# Fitting a minibinder to a hemerythrin-like domain

A methionine on one helix of a hemerythrin-like domain-containing protein from Sulfurimonadaceae offers a flexible, greasy side chain to a partner. That protein is our target, and the starting design, a 78-residue minibinder, lays two helices against this residue.

Target: MIDFAQLPKVAYEEMNQVHAEEVELLNRLEVLLSVPAVDSDAVDAVLEEMMVHTRGHFGNEERLMREVGFPAYPMHQGEHARALNEMQFVIADWRNRLDKVALRSYFLETIPAWLHQHIATMDTMTARFICMHKGC

Starting binder: SRERKLKAIRELLKLARKIIENFDRFTPDDPGDSPPTVYPFNPNNPPFYRRYFPRFRFSPSRLRRFREAFEKYWRSLQ

Computed backbone of the complex, before any changes:
């Protein structure tokens, strides 16, 4: 289980809530992948929910960055695009191959490590800048 | 006020430098910007796939450019 309390908190509280929701989705995926006979339809449903949530989360952060004139917008948006393309690619591979070991490794090891670093670096700076302009 | 904003941005820049310095210190064994040495990415070959997605998929050069954007912004306000 991925522990949300281990993720860094940022100054803009809306972002903390969305990060908690991402962890909840990852933990639901972990439960589905922990049984010998994996329900691939249930896995696909959670993966689709994760993609919708992630697109919305990145889009909302990018909107906020544009509203406040965030200086490093291209680098932050670029990291979002990179991560989203990678997720889409891994999901497509899962749908073609049903390789639960590869899917588990990516979503329960690679993604949580990336999420922790992304929040601790880019999101921390972005949230502080947003709060500087919007008041937090 | 402009003076208050400039002070806040200066403090944020100090934070950016500390974050990046700590990142470099905590991940000495990670490949950084260099992708793993792998064959071209092929979704039909899963062993190659595992090499392509290391534990830390974070680009130090993108994070450095992130910091540099703040330094450029600070200079433009002087």
């Amino acid at each position: 289980m991925i522990d949300f309390a281990q993720l860094p908190k940022v100054a803009y509280e809306e972002m903390n809530q969305v990060h908690a929701e991402e962890v909840e989705l990852l933990n639901r995926l972990e439960v589905l992948l922990s049984v010998p006979a994996v329900d691939s339809d249930a896995v696909d449903a959670v993966l689709e929910e994760m993609m919708v949530h992630t697109r919305g989360h990145f889009g909302n952060e990018e909107r906020l960055m544009r509203e406040v004139g965030f200086p490093a917008y291209p680098m932050h948006q670029g990291e979002h695009a990179r991560a989203l393309n990678e997720m889409q690619f891994v999901i497509a591979d899962w749908r073609n191959r049903l390789d639960k070991v590869a899917l588990r490794s990516y979503f329960l090891e690679t993604i949580p490590a990336w999420l922790h670093q992304h929040i601790a670096t880019m999101d921390t700076m972005t949230a502080r800048f947003i709060c500087m302009h919007k008041g937090c | 006020s402009r003076e208050r904003k400039l002070k806040a941005i200066r403090e944020l820049l100090k934070l950016a430098r500390k974050i990046i310095e700590n990142f470099d210190r905590f991940t000495p064994d990670d490949p950084g910007d260099s992708p793993p040495t792998v064959y071209p990415f092929n979704p039909n070959n899963p062993p190659f796939y595992r090499r392509y997605f290391p534990r830390f998929r974070f680009s130090p050069s993108r994070l450095r450019r992130f910091r540099e954007a703040f330094e450029k912004y600070w200079r433009s306000l002087q």

The methionine is Met125, and the target's Phe70, Met122 and Phe129 extend the nonpolar surface around it. All structures here are modeled, so read every effect on binding as a prediction. Mutations are always in the binder, and each mutant is built from and compared with the reference, the best design so far.

## The two helices around Met125

The first mutant, L15K with A69G, is predicted to impair binding severely. In the reference, binder Leu15 rests on target Met125, and binder Ala69 on target Ala72. The mutant has no reliable bound model. A charge beside methionine or a helix-loosening glycine could be responsible.

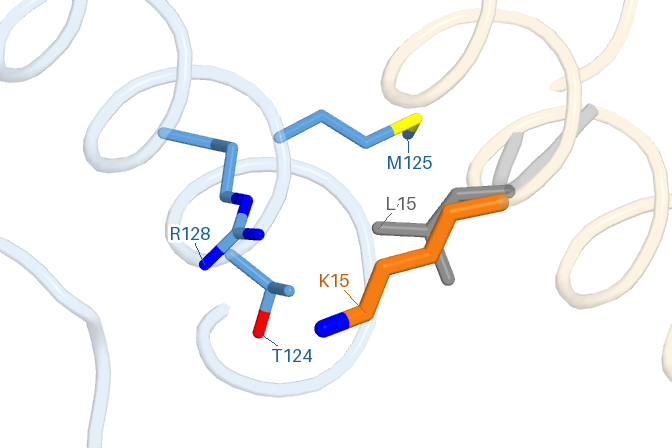
L15K near target Thr124, Met125 and Arg128, with the old side chain gray, the new one orange and target residues blue. Only one of the repeated predictions is pictured each time, with dashes for its possible hydrogen bonds; the text goes by what most predictions agree on, which may be fewer bonds.

Combining F23I, L63S and F70Y also underperforms badly in silico. Originally, binder Phe23 meets target Gln117, Leu63 covers target Thr121 and Met122, and the binder's Phe70 nestles among target Phe70, Pro71, Ala72, Met125 and Phe129. The mutant cannot be placed with confidence, perhaps because two hydroxyl groups enter largely nonpolar surroundings.

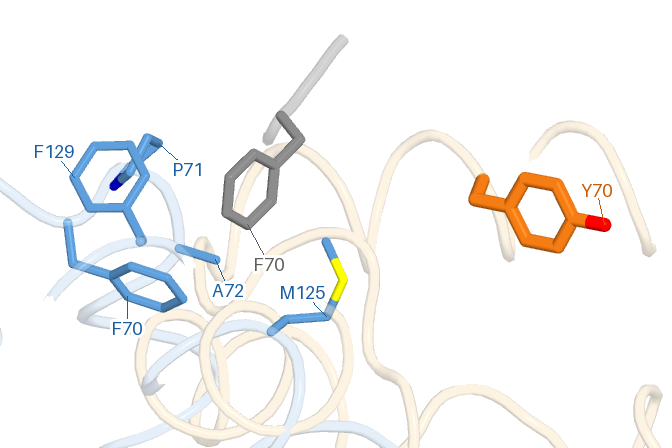
F70Y, laid onto the earlier design's pose, beside target Phe70, Pro71 and Phe129.

F23T with F70V is predicted to impair binding sharply. Both binder rings give way to short, beta-branched residues, and no dependable pose emerges. These side chains suit helices less well and may fall short of target Gln117 and the patch around target Phe129.

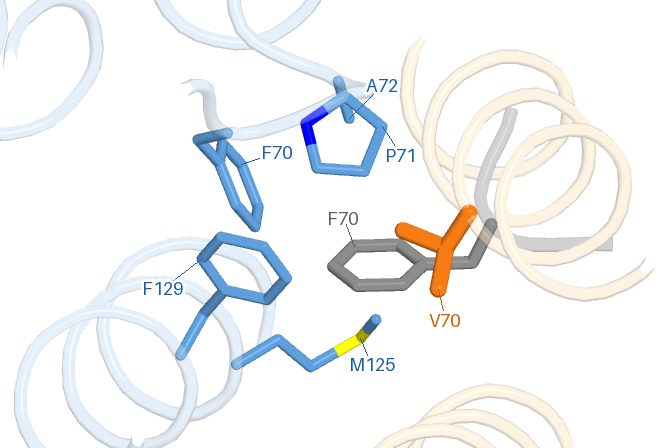
F70V facing target Phe70, Pro71, Met125 and Phe129.

## The loop and its flanking helices

P43A, Y49M and R62L together leave predicted binding about unchanged. Binder position 43 has no steady contact either way, and Met49 gives up the tyrosine's contact with target Phe89. Leu62 keeps packing against target Met75 and Met122, but loses both the arginine's salt bridge to target Glu79 and its like-charge encounter with target Arg82. The pose shifts, and gains may offset losses. The reference stays.

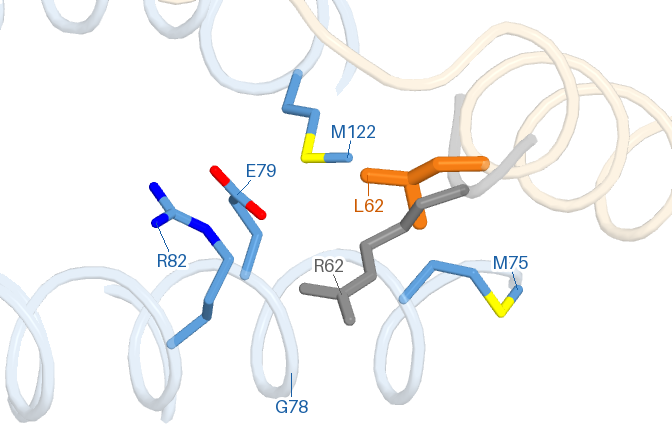
R62L among target Met75, Glu79, Arg82 and Met122.

With I9P and Y49V, the design underperforms heavily in silico. Binder Ile9 normally touches target Met132, and Tyr49 target Phe89. Proline could disrupt the first helix, though without a trustworthy model or a single mutant, that remains an inference.

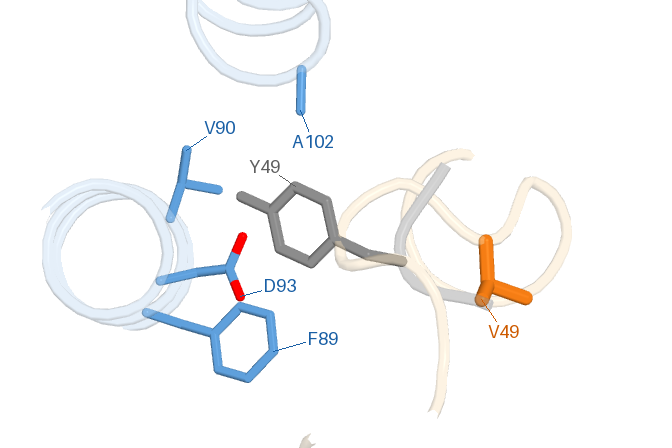
Y49V near target Phe89, Val90 and Asp93.

The trio F48K, S59Q and F66M is predicted to improve binding. Binder position 48 stays off the target, while Gln59 just grazes target Glu79 and Arg82. Met66 keeps the phenylalanine's contacts with target Phe70, Ala72, Met75, Met122 and Met125, dropping His76. Elsewhere, binder Ile9 reaches target Phe129 and binder Phe58 reaches target Thr121. A flexible methionine may let the helices settle better, although its effect is not isolated. This mutant becomes the reference.

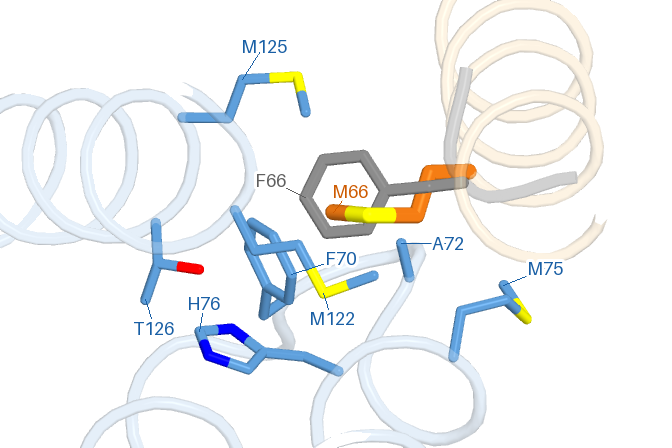
F66M surrounded by target Phe70, Met75, His76, Met122 and Met125.

## The second helix and the Pro71 patch

F23Q, R62T and F70L together outperform the reference in silico by a wide margin. Binder Gln23 trades packing on target Thr121 for a hydrogen bond to target Gln117. Thr62 holds on to target Met75 and Met122 without the salt bridge. Leu70 keeps target Phe70, Pro71 and Phe129 but releases Ala72, and binder Ala69 now meets Pro71. The polar partner for Gln117 and the slimmer helix face may both help. All three mutations carry forward.

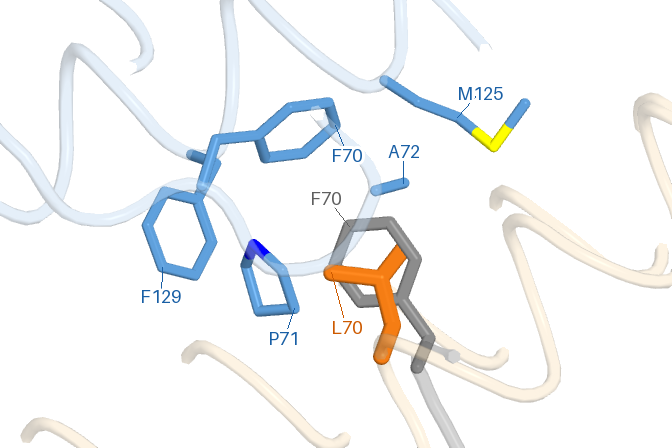
F70L against target Phe70, Pro71 and Phe129.

Next come Y52T, L63E and L70F, predicted to impair binding greatly. No convincing complex results. Binder Tyr52 has no steady contact to lose, and phenylalanine at 70 is compatible with earlier poses. Suspicion therefore falls on Glu63, which puts a charge where leucine covers target Thr121 and Met122.

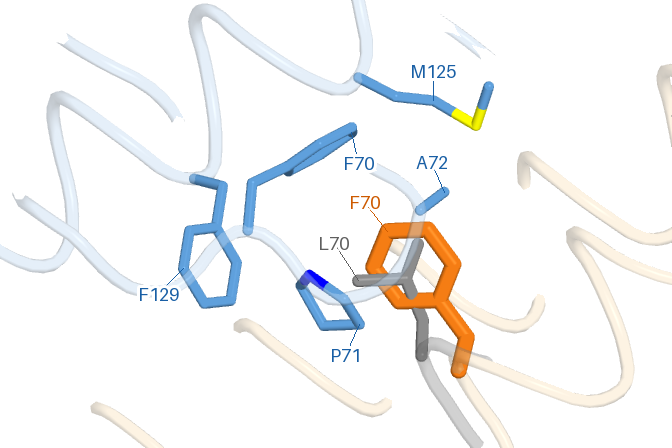
L70F beside target Phe70, Pro71 and Phe129.

The mutant carrying T27L, F41Q and Y73W underperforms in silico. The binder's loop loses Thr27's light touch on target Gln117 and Phe41's packing on target Gln88. Trp73 meets the same target residues as tyrosine, Pro71 and Phe129, while binder Ala69 slips off Pro71. The larger ring apparently adds too little to offset these losses.

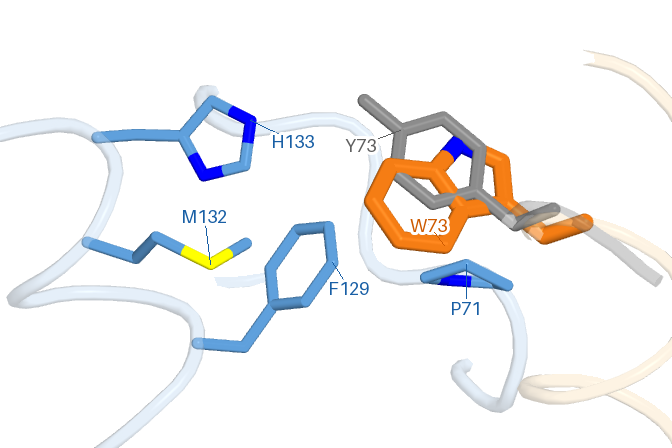
Y73W near target Pro71, Phe129, Met132 and His133.

Pairing V38N with M66S is predicted to impair binding. Binder Val38 has only a faint contact, with target Asn85, to give up. Ser66, however, merely brushes target Ala72, Met75, Met122 and Met125, where methionine packs, and the binder shifts. An underfilled pocket is the likelier cause.

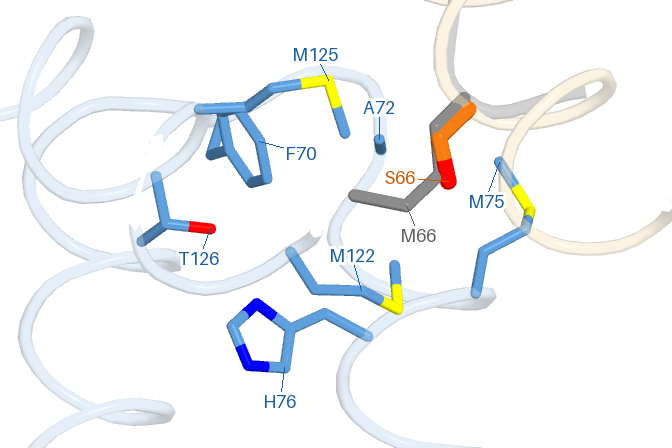
M66S amid target Ala72, Met75, Met122 and Met125.

## The first helix and the loop's edge

I9Y, A16I and V38L underperform dramatically in silico. Binder Tyr9 still meets target Phe129 and Met132, Ile16 still meets target Met125, and Leu38 loses a glancing contact with target Asn85. The pose moves, taking binder Leu12 off Met125. Added bulk may be responsible, but the contacts do not explain so large a drop.

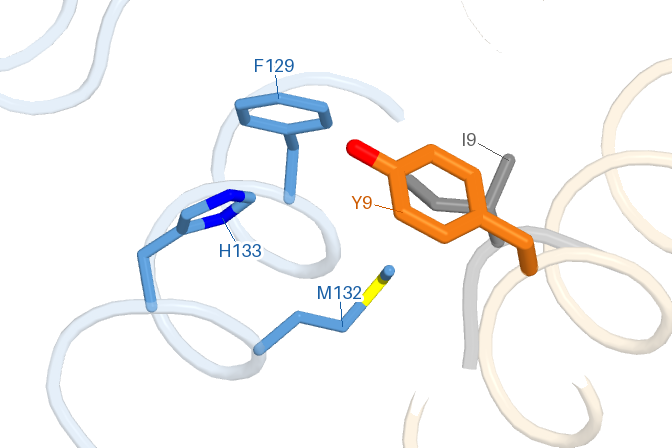
I9Y next to target Phe129, Met132 and His133.

P35K plus P54V performs on a par with the reference in silico. Binder Lys35 abandons the proline's contact with target Glu86, and Val54 only skims target Thr110, where Pro54 lies against target Val90 and Tyr106. Binder Phe58 picks up target Glu79. These proline contacts seem dispensable, and neither mutation is kept.

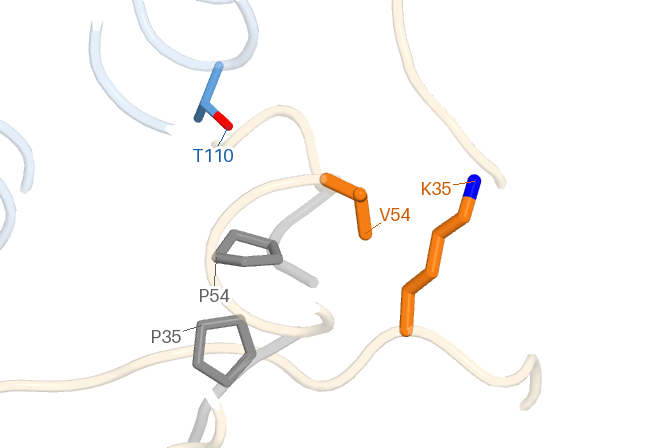
P54V and P35K, with the old binder laid onto the new pose and target Thr110 drawn.

Together, A16F and N22E are predicted to improve binding. Binder Ala16 touches only target Met125, whereas phenylalanine also reaches target Phe70. Position 22 makes no steady contact before or after. As the pose adjusts, binder Ile19 takes over from Leu12 on Met125, and binder Phe53 finds target Thr110. The ring's reach is a plausible explanation, though Glu22 could contribute. This is the new reference.

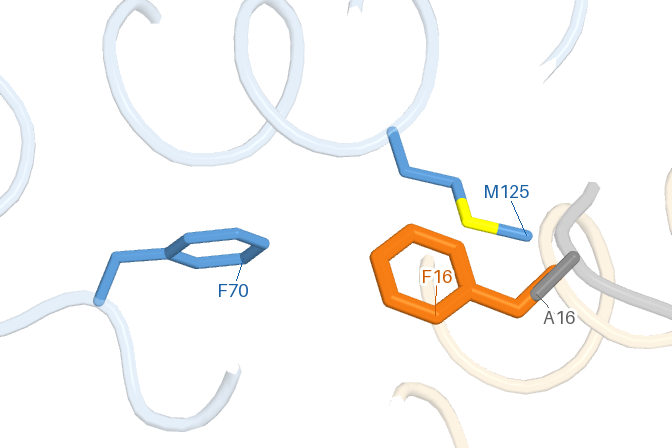
A16F alongside target Phe70 and Met125.

## The surface around Met75 and Met122

F16V with M66L underperforms in silico. Binder Val16 loses target Phe70 and hardly reaches target Met125. Leu66 retains only Met125, leaving target Phe70, Ala72, Met75 and Met122, and the first helix rearranges its contacts. Both replacements are hydrophobic, which suggests that length and shape matter too.

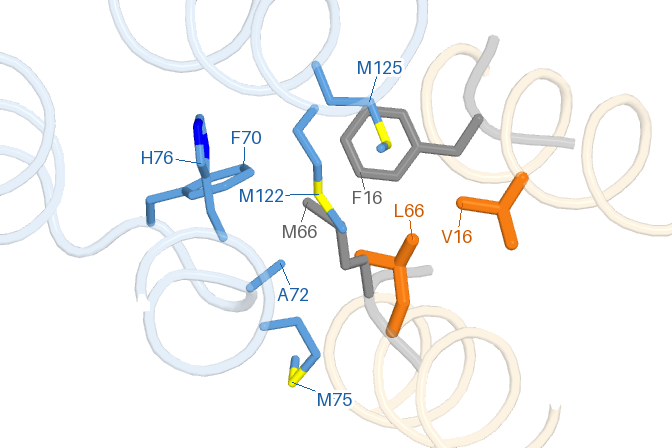
M66L and F16V near target Phe70, Met75, Met122 and Met125.

The combination of L15E, F56Q and L63E is predicted to impair binding drastically. In the reference, binder Leu15 lies along target Arg128, Phe56 has no steady partner, and Leu63 covers target Thr121, Met122 and Met125. The mutant finds no credible pose, consistent with the cost of burying a carboxylate.

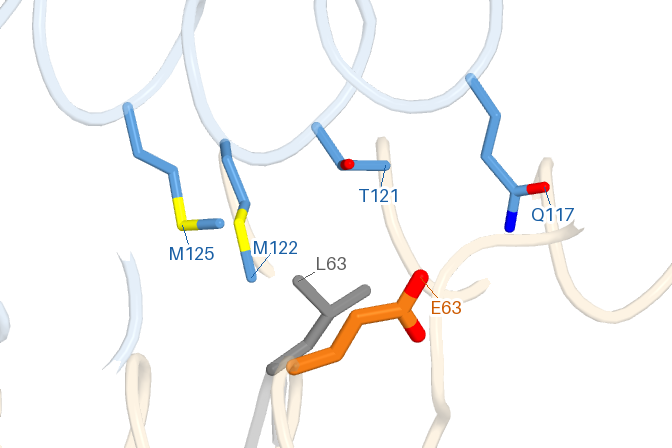
L63E facing target Gln117, Thr121, Met122 and Met125.

F58R, L63E and R65E likewise underperform severely in silico. Besides replacing Leu63, they remove binder Phe58 from target Glu79, Gln117 and His118, and binder Arg65 from target Met75. With no reliable complex to inspect, the effects cannot be separated, but Glu63 is again a suspect.

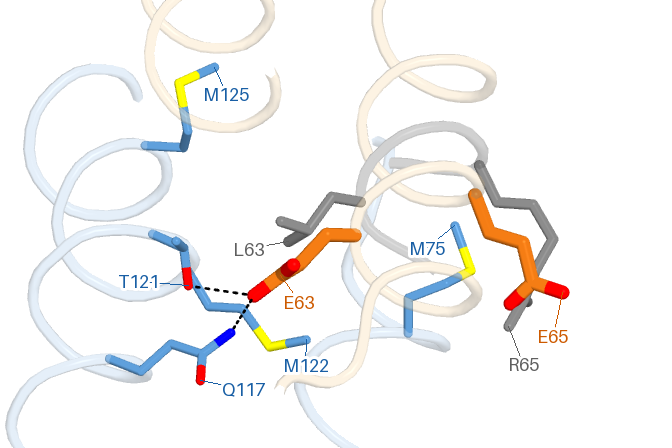
L63E and R65E beside target Met75, Thr121, Met122 and Met125.

## The whole interface

The best design is the reference established by A16F and N22E, which also carries F23Q, F48K, S59Q, R62T, F66M and F70L. It far outperforms the start in silico, and its interface is modeled with confidence.

Final binder: SRERKLKAIRELLKLFRKIIEEQDRFTPDDPGDSPPTVYPFNPNNPPKYRRYFPRFRFQPSTLRRMREALEKYWRSLQ

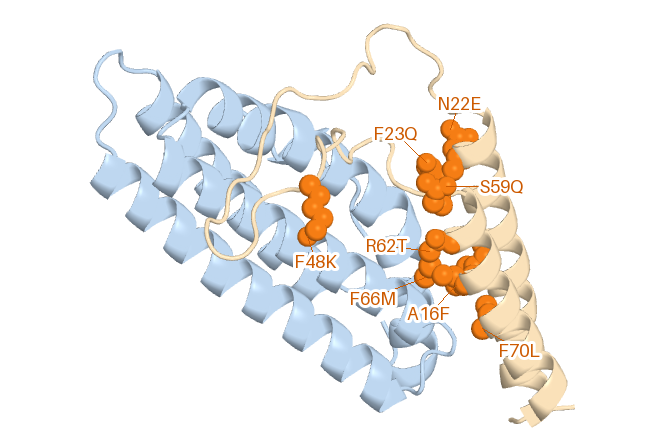
The final complex, with the target pale blue, the binder pale orange and side chains that differ from the start as orange spheres.

The predictions favor a well-fitted nonpolar face around target Met125, though every lesson here comes from mutations made in groups. On the binder's first helix, that means an aromatic ring at 16 reaching target Phe70, supported by Ile9, Leu12, Leu15 and Ile19. On the second, it means leucine at 63 over target Met122, a long, flexible methionine at 66, and Leu70 and Tyr73 against target Pro71 and Phe129.

The rim appears more forgiving. Glutamine suits binder position 23, although in the final model it rests on target Thr121 without its earlier hydrogen bond. Binder position 62 needs no salt bridge, and several loop contacts can go at little predicted cost.

The predictions argue against charged or small polar residues at binder position 63, charges at 15, serine or leucine at 66, beta-branched residues at 16, and proline or tyrosine at 9.